# Redesigning a minibinder against a corrinoid methyltransferase

Our target is a corrinoid methyltransferase from Vallitalea, possibly a single domain of the full protein.

Target sequence: MDTLNEISKYVQEGQSIKVRKLTISALEKGYTYQQILETLITAMDIIGNKFKKNKVYVPEVLIASRAFNIALDIISPLVDPNMSTYIGKVVIGTVEGDLHDIGKNLVKMMMVGTGFEVIDLGVDISPKKFVEAVRKYKPDIVAMSALLTTTMITMKNTIKLLEEEGLRDNITIFIGGAPITSNYARTIGADIYSTDAASAAELAKEIVSNDS

The starting binder, which served as the first reference: QSESEEEEREKLKRELRLKFLAISRLFALLQDLVENGGDGDEEEVSVAFDEFEKLVEEIKELRRKMEQ

Backbone model:
Amino acid sequence: MDTLNEISKYVQEGQSIKVRKLTISALEKGYTYQQILETLITAMDIIGNKFKKNKVYVPEVLIASRAFNIALDIISPLVDPNMSTYIGKVVIGTVEGDLHDIGKNLVKMMMVGTGFEVIDLGVDISPKKFVEAVRKYKPDIVAMSALLTTTMITMKNTIKLLEEEGLRDNITIFIGGAPITSNYARTIGADIYSTDAASAAELAKEIVSNDS
Amino acid sequence: QSESEEEEREKLKRELRLKFLAISRLFALLQDLVENGGDGDEEEVSVAFDEFEKLVEEIKELRRKMEQ
């Protein structure tokens, strides 16, 4: 079994120590990082197909993905030694009084997949905490979600506080969540209303590509 | 024209590198979400692989453009 086939096998099995050693050995034997990367992608594609067919479950996926990332960390300096590692920065949170995080986590995953650095403030986030995060991290985008009609007012209060603190002009504000409408977004001065996570990620990519 | 083609090739190489890193970060995030006891583990895994599949298709397309 050649070195690349062994890497694929042990990534799928989640054998992180073996994967580390084999990845280093493959580079020493003269395999390119492109060959190793294609092998890693193929291994995860196999795991993904097995997951969809109920042949592996969450625990198997986690140990495979850990092994995958160990190999990728070894080759990543060869991929991007001096390039920016992100296309932009997003601060995301669910507003004060709202504890729902499932939709936020899905948006976060899609933003990460699109190439963003995502700073997740969590849930139940006050206007003051959003302002503190904007000041600290200087994001391109602030994304707020609310799943309760009673918590939507926090979005308006956060935008108002950002304006009062002189932080509004350099950020794009996305809002979303089941009770949120495009009319509400316009009324409170948000820049973008998004009905779903995929649409949010696409619009975010367009915004930072134009601002580069 | 030759300068414009070289700029496009470098743009494609940059995009390719960013997509490889996005895959790494996607699976690192998945590990954090599931290991920290979040609800919806199966949905999060499913979304992660959906995003991974999109990235793989984009990588294939970028490679095809770079081979022209």
């Amino acid at each position: 079994m050649d070195t690349l086939n062994e890497i694929s096998k042990y990534v799928q099995e989640g054998q992180s120590i073996k994967v580390r050693k084999l990845t280093i050995s493959a580079l020493e034997k003269g395999y390119t990082y492109q060959q190793i990367l294609e092998t890693l992608i193929t291994a995860m594609d196999i795991i993904g197909n097995k997951f969809k067919k109920n042949k592996v479950y969450v625990p198997e996926v986690l140990i495979a993905s850990r092994a995958f990332n160990i190999a990728l960390d070894i080759i990543s300096p060869l991929v991007d030694p001096n390039m920016s590692t992100y296309i932009g920065k997003v601060v995301i949170g669910t507003v004060e009084g709202d504890l729902h995080d499932i939709g936020k986590n899905l948006v976060k995953m899609m933003m990460v997949g699109t190439g963003f650095e995502v700073i997740d403030l969590g849930v139940d986030i006050s206007p003051k905490k959003f302002v503190e995060a904007v000041r600290k991290y200087k994001p391109d985008i602030v994304a707020m979600s609310a799943l309760l009609t009673t918590t939507m007012i926090t979005m308006k209060n956060t935008i108002k506080l950002l304006e009062e603190e002189g932080l509004r002009d350099n950020i794009t504000i996305f809002i979303g969540g089941a009770p949120i409408t495009s009319n509400y977004a316009r009324t409170i001065g948000a820049d973008i209303y998004s009905t779903d996570a995929a649409s949010a990620a696409e619009l975010a990519k367009e915004i930072v590509s134009n601002d580069s | 024209q030759s300068e414009s083609e070289e700029e496009e090739r470098e743009k494609l190489k940059r995009e390719l590198r960013l997509k490889f890193l996005a895959i790494s970060r996607l699976f690192a995030l998945l590990q954090d979400l599931v290991e920290n006891g979040g609800d919806g583990d199966e949905e999060e895994v499913s979304v992660a692989f959906d995003e991974f599949e999109k990235l793989v298709e984009e990588i294939k397309e970028l490679r095809r453009k770079m081979e022209q």

Everything that follows, structures and outcomes alike, was computed by predicting the complex and judging its interface; nothing was measured.

## Round 1: positions 20, 21 and 52

The first round put tryptophan in place of Phe20, phenylalanine in place of Leu21 and aspartate in place of Phe52. The predicted effect on affinity was strongly detrimental, so the reference stayed as it was.

In the reference, the binder's Phe20, on helix 1, lay against the target's Leu37, Ile41 and Val79. Its neighbor Leu21 touched the target's Asp80. On helix 2, Phe52 sat against the target's Ile41, Met44 and Asp45. With the replacements in, the model no longer settled on a trustworthy placement, so there were no new contacts to read. One plausible reason is the aspartate, which put a negative charge where an aromatic ring had been resting near the target's own Asp45.

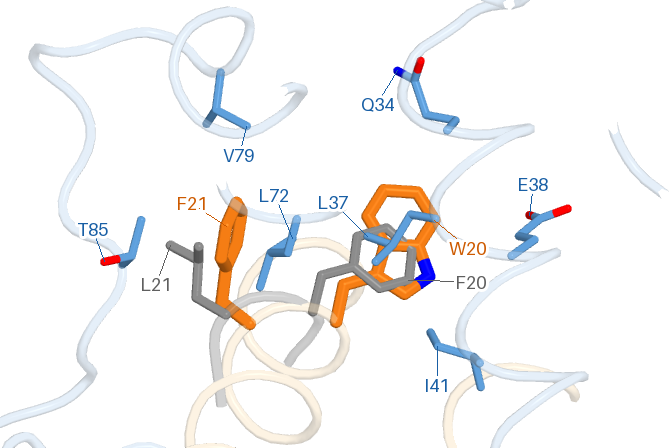
Tryptophan in place of Phe20 and phenylalanine in place of Leu21, near the target's Leu37, Ile41 and Val79; the old side chains are gray, the new ones orange and the target's residues blue. The close-ups each come from a single predicted structure, whose polar contacts are dashed; some don't hold up in repeat predictions, and the text doesn't count them.

## Round 2: positions 14, 21 and 22

Next came leucine in place of Arg14, asparagine in place of Leu21 and tryptophan in place of Ala22, all on helix 1. Set against the reference, this trio was predicted to underperform it, and none of it was carried forward.

Arg14 had made no steady contact, while Leu14 reached the target's Met83. Leu21 had rested on the target's Asp80; Asn21 only grazed Thr85. Ala22 had sat against the target's Gly113, and Trp22 found more to hold: a hydrogen bond to the backbone of Thr85, plus packing on Ile87, Thr114 and Gly115. Elsewhere, though, the binder's Arg17 lost Asp80 and its Phe20 lost Val79. The likely reason is size, with the bulky tryptophan gaining its own contacts at its neighbors' expense.

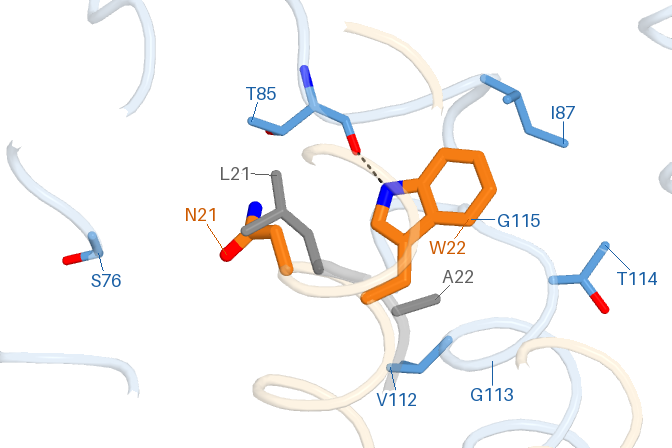
Tryptophan in place of Ala22 and asparagine in place of Leu21, near the target's Thr85, Ile87, Thr114 and Gly115.

## Round 3: positions 27, 35 and 51

This round placed methionine in place of Phe27, glutamine in place of Glu35 and aspartate in place of Glu51. When the three were introduced into the reference, predicted binding to the target declined sharply, and the reference stood.

Phe27, on helix 1, had packed on the target's Met44, Ser65 and Phe68. Glu35, further along that helix, had formed a salt bridge with the target's Arg66. Glu51, on helix 2, had lain against the target's Met110. The model again gave no placement it could trust, so the contacts cannot say which change mattered. Glutamine carries no charge, however, and losing the charge pairing with Arg66 may have contributed.

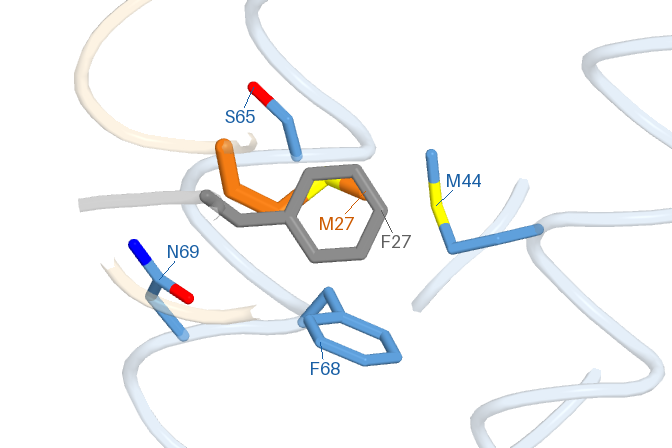
Methionine in place of Phe27, near the target's Met44, Ser65 and Phe68.

## Round 4: positions 24, 25 and 43

Here the replacements were alanine in place of Ser24, lysine in place of Arg25 and aspartate in place of Glu43. The model said they would weaken the interface with the target, and the reference was kept.

Ser24 had packed on the target's Leu72, with its backbone hydrogen-bonded to Asn69. Ala24 kept the packing but not the hydrogen bond. Arg25 had bonded to the backbone of the target's Thr85 while lying on Tyr86; Lys25 kept only Tyr86. On helix 2, Glu43 had touched the target's Leu106, and the shorter Asp43 reached nothing steadily. The lost hydrogen bonds probably mattered, though three changes together leave the blame shared.

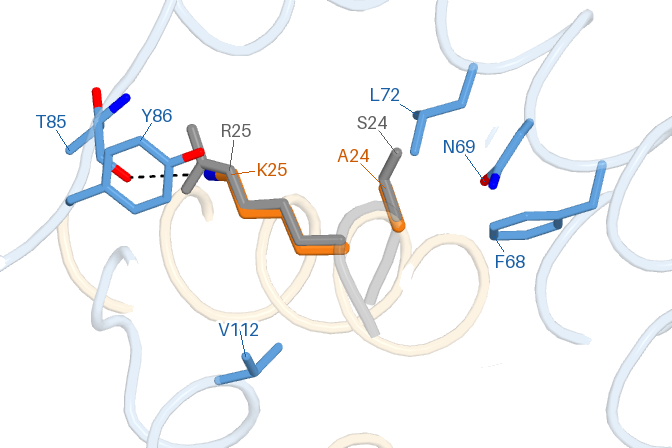
Lysine in place of Arg25 and alanine in place of Ser24, near the target's Asn69, Leu72, Thr85 and Tyr86.

## Round 5: positions 39 and 44

Two replacements this time: glutamate in place of Asp39 and isoleucine in place of Glu44. With these on board, the binder's engagement with the target was predicted to be enhanced, and both went into the new reference.

Position 39, in the loop between the helices, barely met the target's Ile102 before or after. Glu44, on helix 2, had hydrogen-bonded to the target's Asn105 and packed on Met109. Ile44 gave up that bond and made only light contact with Leu106 and Met109, but the binder's Leu30 and Ala48 now packed on Met109 too. An uncharged, greasy side chain probably suits this greasy patch better than a glutamate did.

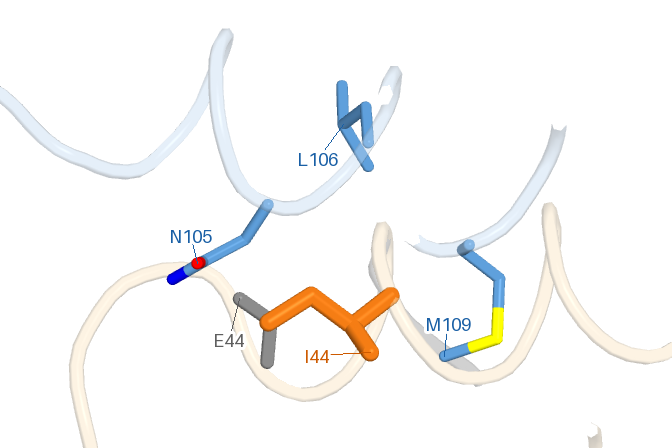
Isoleucine in place of Glu44, near the target's Asn105, Leu106 and Met109.

## Round 6: positions 20, 24 and 33

On that new reference, tyrosine went in place of Phe20, methionine in place of Ser24 and methionine in place of Leu33. The predicted effect on affinity was beneficial, and all three were carried forward.

Tyr20 held on to the target's Leu37 and Ile41 and added a hydrogen bond to Glu38, though it let go of Val79. Ser24 had touched only Leu72; Met24 spread over Leu72, Ser76, Val79 and Met83. Met33 kept its predecessor's contact with the target's Asn105 and added Lys108. There were costs, including a hydrogen bond from the binder's Gln31 to the backbone of Leu62. The broader greasy contact at position 24 is a likely contributor, but the round doesn't separate the three.

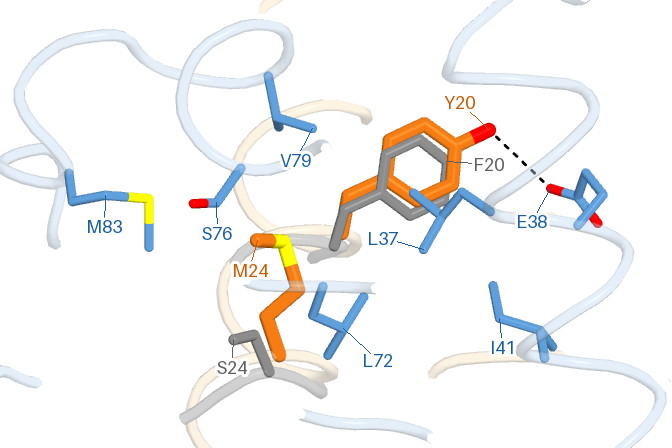
Tyrosine in place of Phe20 and methionine in place of Ser24, near the target's Leu37, Glu38, Leu72, Ser76, Val79 and Met83.

## Round 7: positions 54 and 55

On helix 2, arginine went in place of Lys54 and tyrosine in place of Leu55. Ranked against the reference, the pair was predicted to underperform, and it was dropped.

Lys54 had only brushed the target's Glu202, and Arg54 only brushed Met110. Leu55 had packed on the target's Gly113; Tyr55 kept that and added Thr114, by packing and by a hydrogen bond. So the local picture improved. Elsewhere, the binder's Ile23 lost Phe68 and its Val47 lost Met109. The larger tyrosine may have disturbed contacts that were already good.

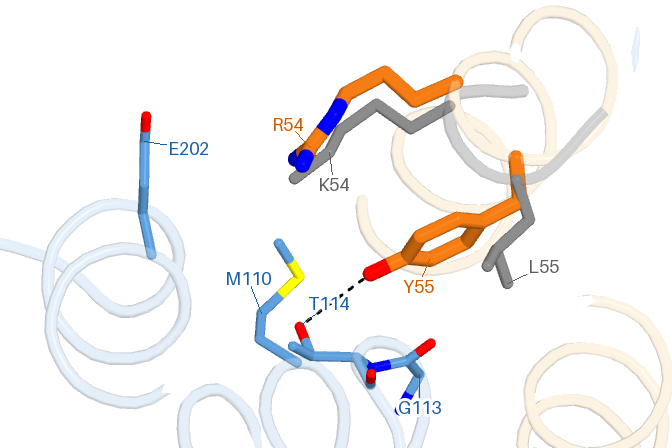
Tyrosine in place of Leu55 and arginine in place of Lys54, near the target's Met110, Gly113, Thr114 and Glu202.

## Round 8: positions 21, 39 and 58

This round tried isoleucine in place of Leu21, lysine in place of Glu39 and lysine in place of Glu58. When they were introduced into the reference, predicted binding held about steady, and the reference was left unchanged.

Leu21 by now packed on the target's Val79, Asp80 and Met83, and Ile21 kept only Asp80. The two charge reversals sat at the margins: position 39 still just grazed the target's Ile102, while Glu58's faint contact with Lys205 disappeared. Isoleucine is as greasy as leucine, which may be why the lost packing cost so little.

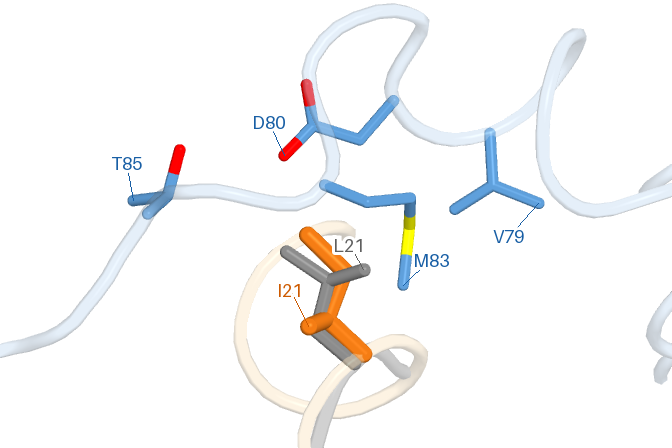
Isoleucine in place of Leu21, near the target's Val79, Asp80 and Met83.

## Round 9: positions 25, 35 and 45

Alanine went in place of Arg25, glutamine in place of Glu35 and alanine in place of Val45. The model said this set would badly weaken the interface with the target, and the reference held.

Arg25 had been hydrogen-bonding to the backbone of the target's Met83 and Thr85 and packing on Tyr86. Ala25 lost all of that. Gln35 barely met the target's Arg66, where Glu35 had made a salt bridge. On helix 2, Val45 had packed on the target's Phe51 and Val61, and Ala45 kept only Phe51. Alanine is simply too small to replace what arginine did, and that probably explains part of the fall.

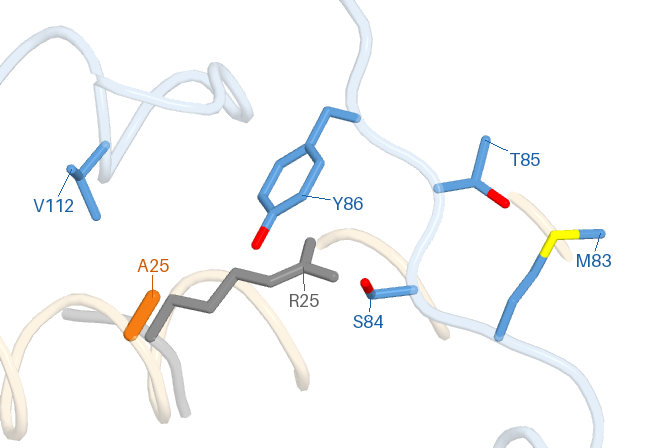
Alanine in place of Arg25, near the target's Met83, Thr85 and Tyr86.

## Round 10: positions 31, 38 and 52

Now glutamate went in place of Gln31, valine in place of Gly38 and leucine in place of Phe52. If the binder took these on, its engagement with the target would likely be enhanced, so the set became part of the reference.

Gln31, on helix 1, had hydrogen-bonded to the target's Ser65 and to the backbone of Arg66. Glu31 exchanged those for a salt bridge with Arg66 and a hydrogen bond to Asn69. Val38, in the loop, did little more than graze Asn105. Leu52 kept the target's Met44 and Asp45 but gave up Ile41. The new pairing of opposite charges at Arg66 is the likeliest help, though it wasn't tested alone.

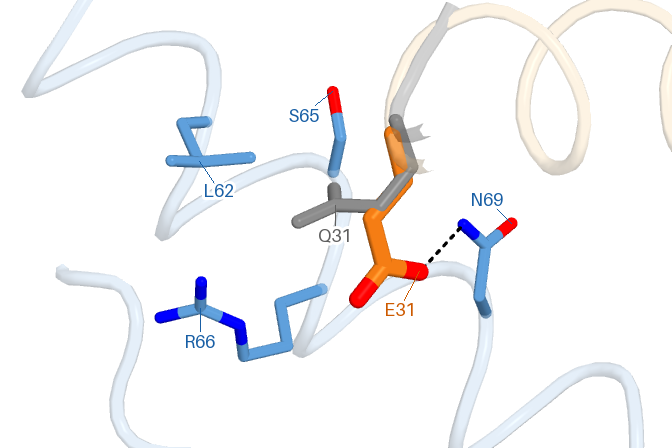
Glutamate in place of Gln31, near the target's Ser65, Arg66 and Asn69.

## Round 11: positions 56 and 63

Two replacements near the end of helix 2 followed: arginine in place of Val56 and lysine in place of Arg63. The predicted effect on affinity was close to none, and the reference was retained.

Val56 had barely touched the target's Ile41. Arg56 packed on Ile41 and Asp45 and formed a salt bridge with Asp45. Lys63 preserved Arg63's salt bridge with the target's Glu38, as its matching charge would suggest. Why the extra salt bridge brought no gain, the contacts don't show.

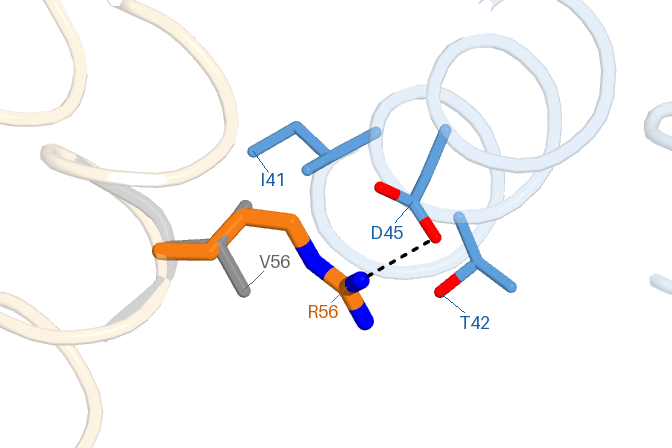
Arginine in place of Val56, near the target's Ile41 and Asp45.

## Round 12: positions 28, 34 and 51

Arginine went in place of Ala28, leucine in place of Val34 and methionine in place of Glu51. Ranked against the reference, this set was predicted to roughly match it, and the reference did not change.

Arg28 formed a salt bridge with the target's Asp73, where Ala28 had barely touched Asn69. Leu34 kept Leu62 and added Val58. Met51 kept Met110 and added Gly113. Against those gains, the binder's Met33 lost Lys108, its Val45 lost Val58 and its Phe49 lost Phe51. Gains and losses may simply have offset each other.

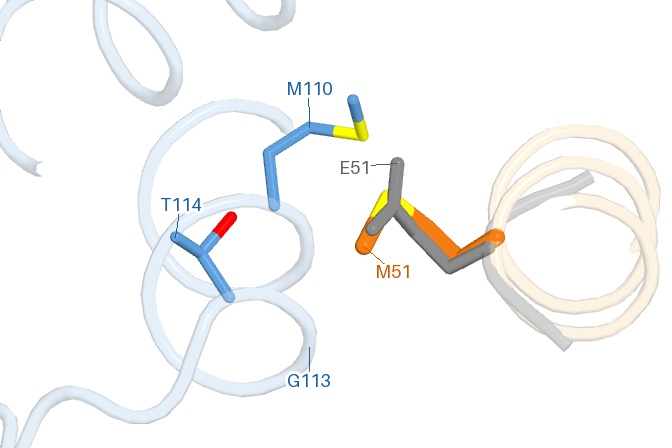
Methionine in place of Glu51, near the target's Met110 and Gly113.

## Round 13: positions 25 and 35

Isoleucine went in place of Arg25 and glutamine in place of Glu35. With both introduced into the reference, predicted binding declined steeply, and neither was kept.

Ile25 still packed on the target's Tyr86 and added Val112, but the hydrogen bonds to the backbone of Met83 and Thr85 were gone. Gln35 did keep a hydrogen bond to Arg66, without the salt bridge. Nearby, the binder's Leu21 lost Val79 and Asp80. Isoleucine's side chain cannot hydrogen-bond, so greasy contact alone was probably a poor substitute for arginine.

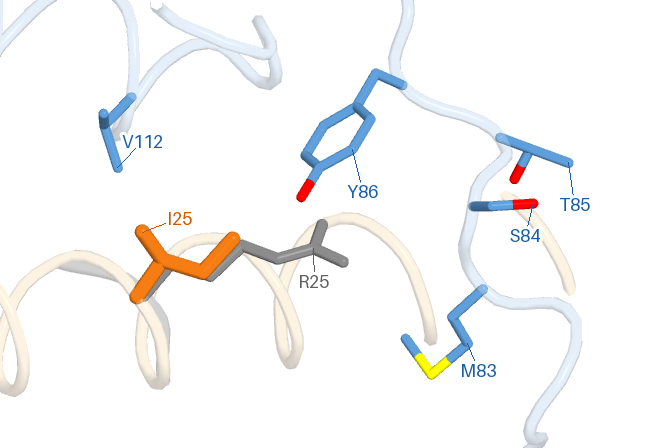
Isoleucine in place of Arg25, near the target's Met83, Thr85, Tyr86 and Val112.

## Round 14: positions 20, 30 and 49

Glutamate went in place of Tyr20, glutamate in place of Leu30 and lysine in place of Phe49. The model said these would severely weaken the interface with the target, and the reference remained.

Tyr20 had its packing on Leu37 and Ile41 and its hydrogen bond to Glu38. Leu30 packed on the target's Met109. Phe49, on helix 2, sat among the target's Met44, Ile47, Gly48, Phe51 and Val61. No trustworthy placement came back for the variant. Putting charges at three largely greasy contact points is the probable reason, and Glu20 would also have faced the target's like-charged Glu38.

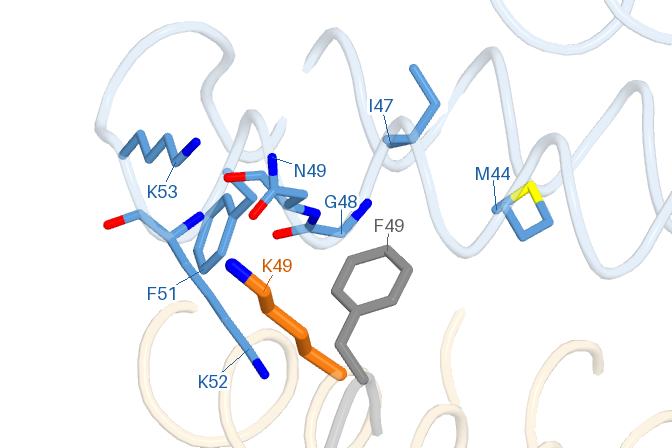
Lysine in place of Phe49, laid onto the earlier design's pose, near the target's Met44, Ile47, Gly48 and Phe51.

## Round 15: positions 19, 26 and 33

This round brought tyrosine in place of Lys19, phenylalanine in place of Leu26 and isoleucine in place of Met33. If the binder took them on, its engagement with the target would likely be greatly impaired, so they were set aside.

Up close, that is surprising. Lys19 had sat near the target's like-charged Lys205, and Tyr19 hydrogen-bonded to it instead. Phe26 kept Met109 and added Gly113. Ile33 kept Asn105, swapping Lys108 for Met109. Farther off, the binder's Leu18 lost Tyr86, its Tyr20 lost Ile41 and its Glu43 lost Leu106. Those losses fit the direction, but the contacts don't account for so large a fall.

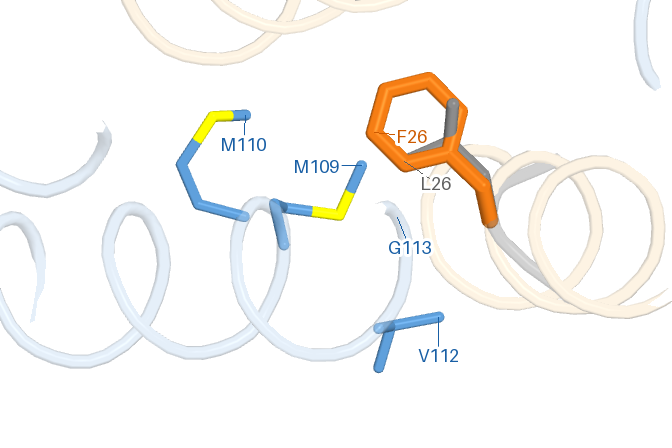
Phenylalanine in place of Leu26, near the target's Met109 and Gly113.

## The final design

The best design overall was therefore the reference set in round 10, carrying the replacements from rounds 5, 6 and 10. It was predicted to be far better than the starting binder.

Final binder sequence: QSESEEEEREKLKRELRLKYLAIMRLFALLEDMVENGVEGDEEIVSVAFDELEKLVEEIKELRRKMEQ

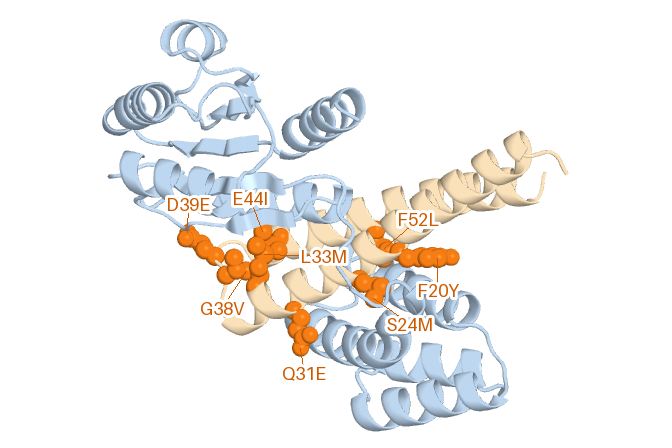
The whole final complex, with the target in pale blue, the binder in pale orange and the side chains that differ from the start shown as orange spheres.

## What this target wants from a binder

Every round changed at least two positions, so these are leanings in the predictions, not proofs.

On helix 1, the predictions favor tyrosine at position 20, beside the target's Leu37, Ile41 and Glu38; the sets with tryptophan or glutamate there fell far behind. Position 21 seems to want a medium-sized greasy side chain, since isoleucine roughly held level while the sets with asparagine or phenylalanine lost. Position 24 favors a long, greasy methionine over serine. Arg25 looks worth keeping: lysine, alanine and isoleucine each lost its hydrogen bonds to the target's backbone, always in sets that ranked worse. The target's Arg66 appears to want negative partners, glutamate at both 31 and 35; glutamine at 35 appeared in three sets, all far worse.

On helix 2, isoleucine at position 44 suits the patch around Leu106 and Met109. Phe49 and a greasy residue at 52 face the pocket around Met44, and the sets that put a charge at either position failed badly. Positions 56 and 63 look more tolerant.

What to avoid, then, is charge in the greasy contacts, loss of the partners for Arg66, and bulk added for its own sake. New local contacts, as rounds 2, 7 and 15 showed, did not guarantee a better predicted interface.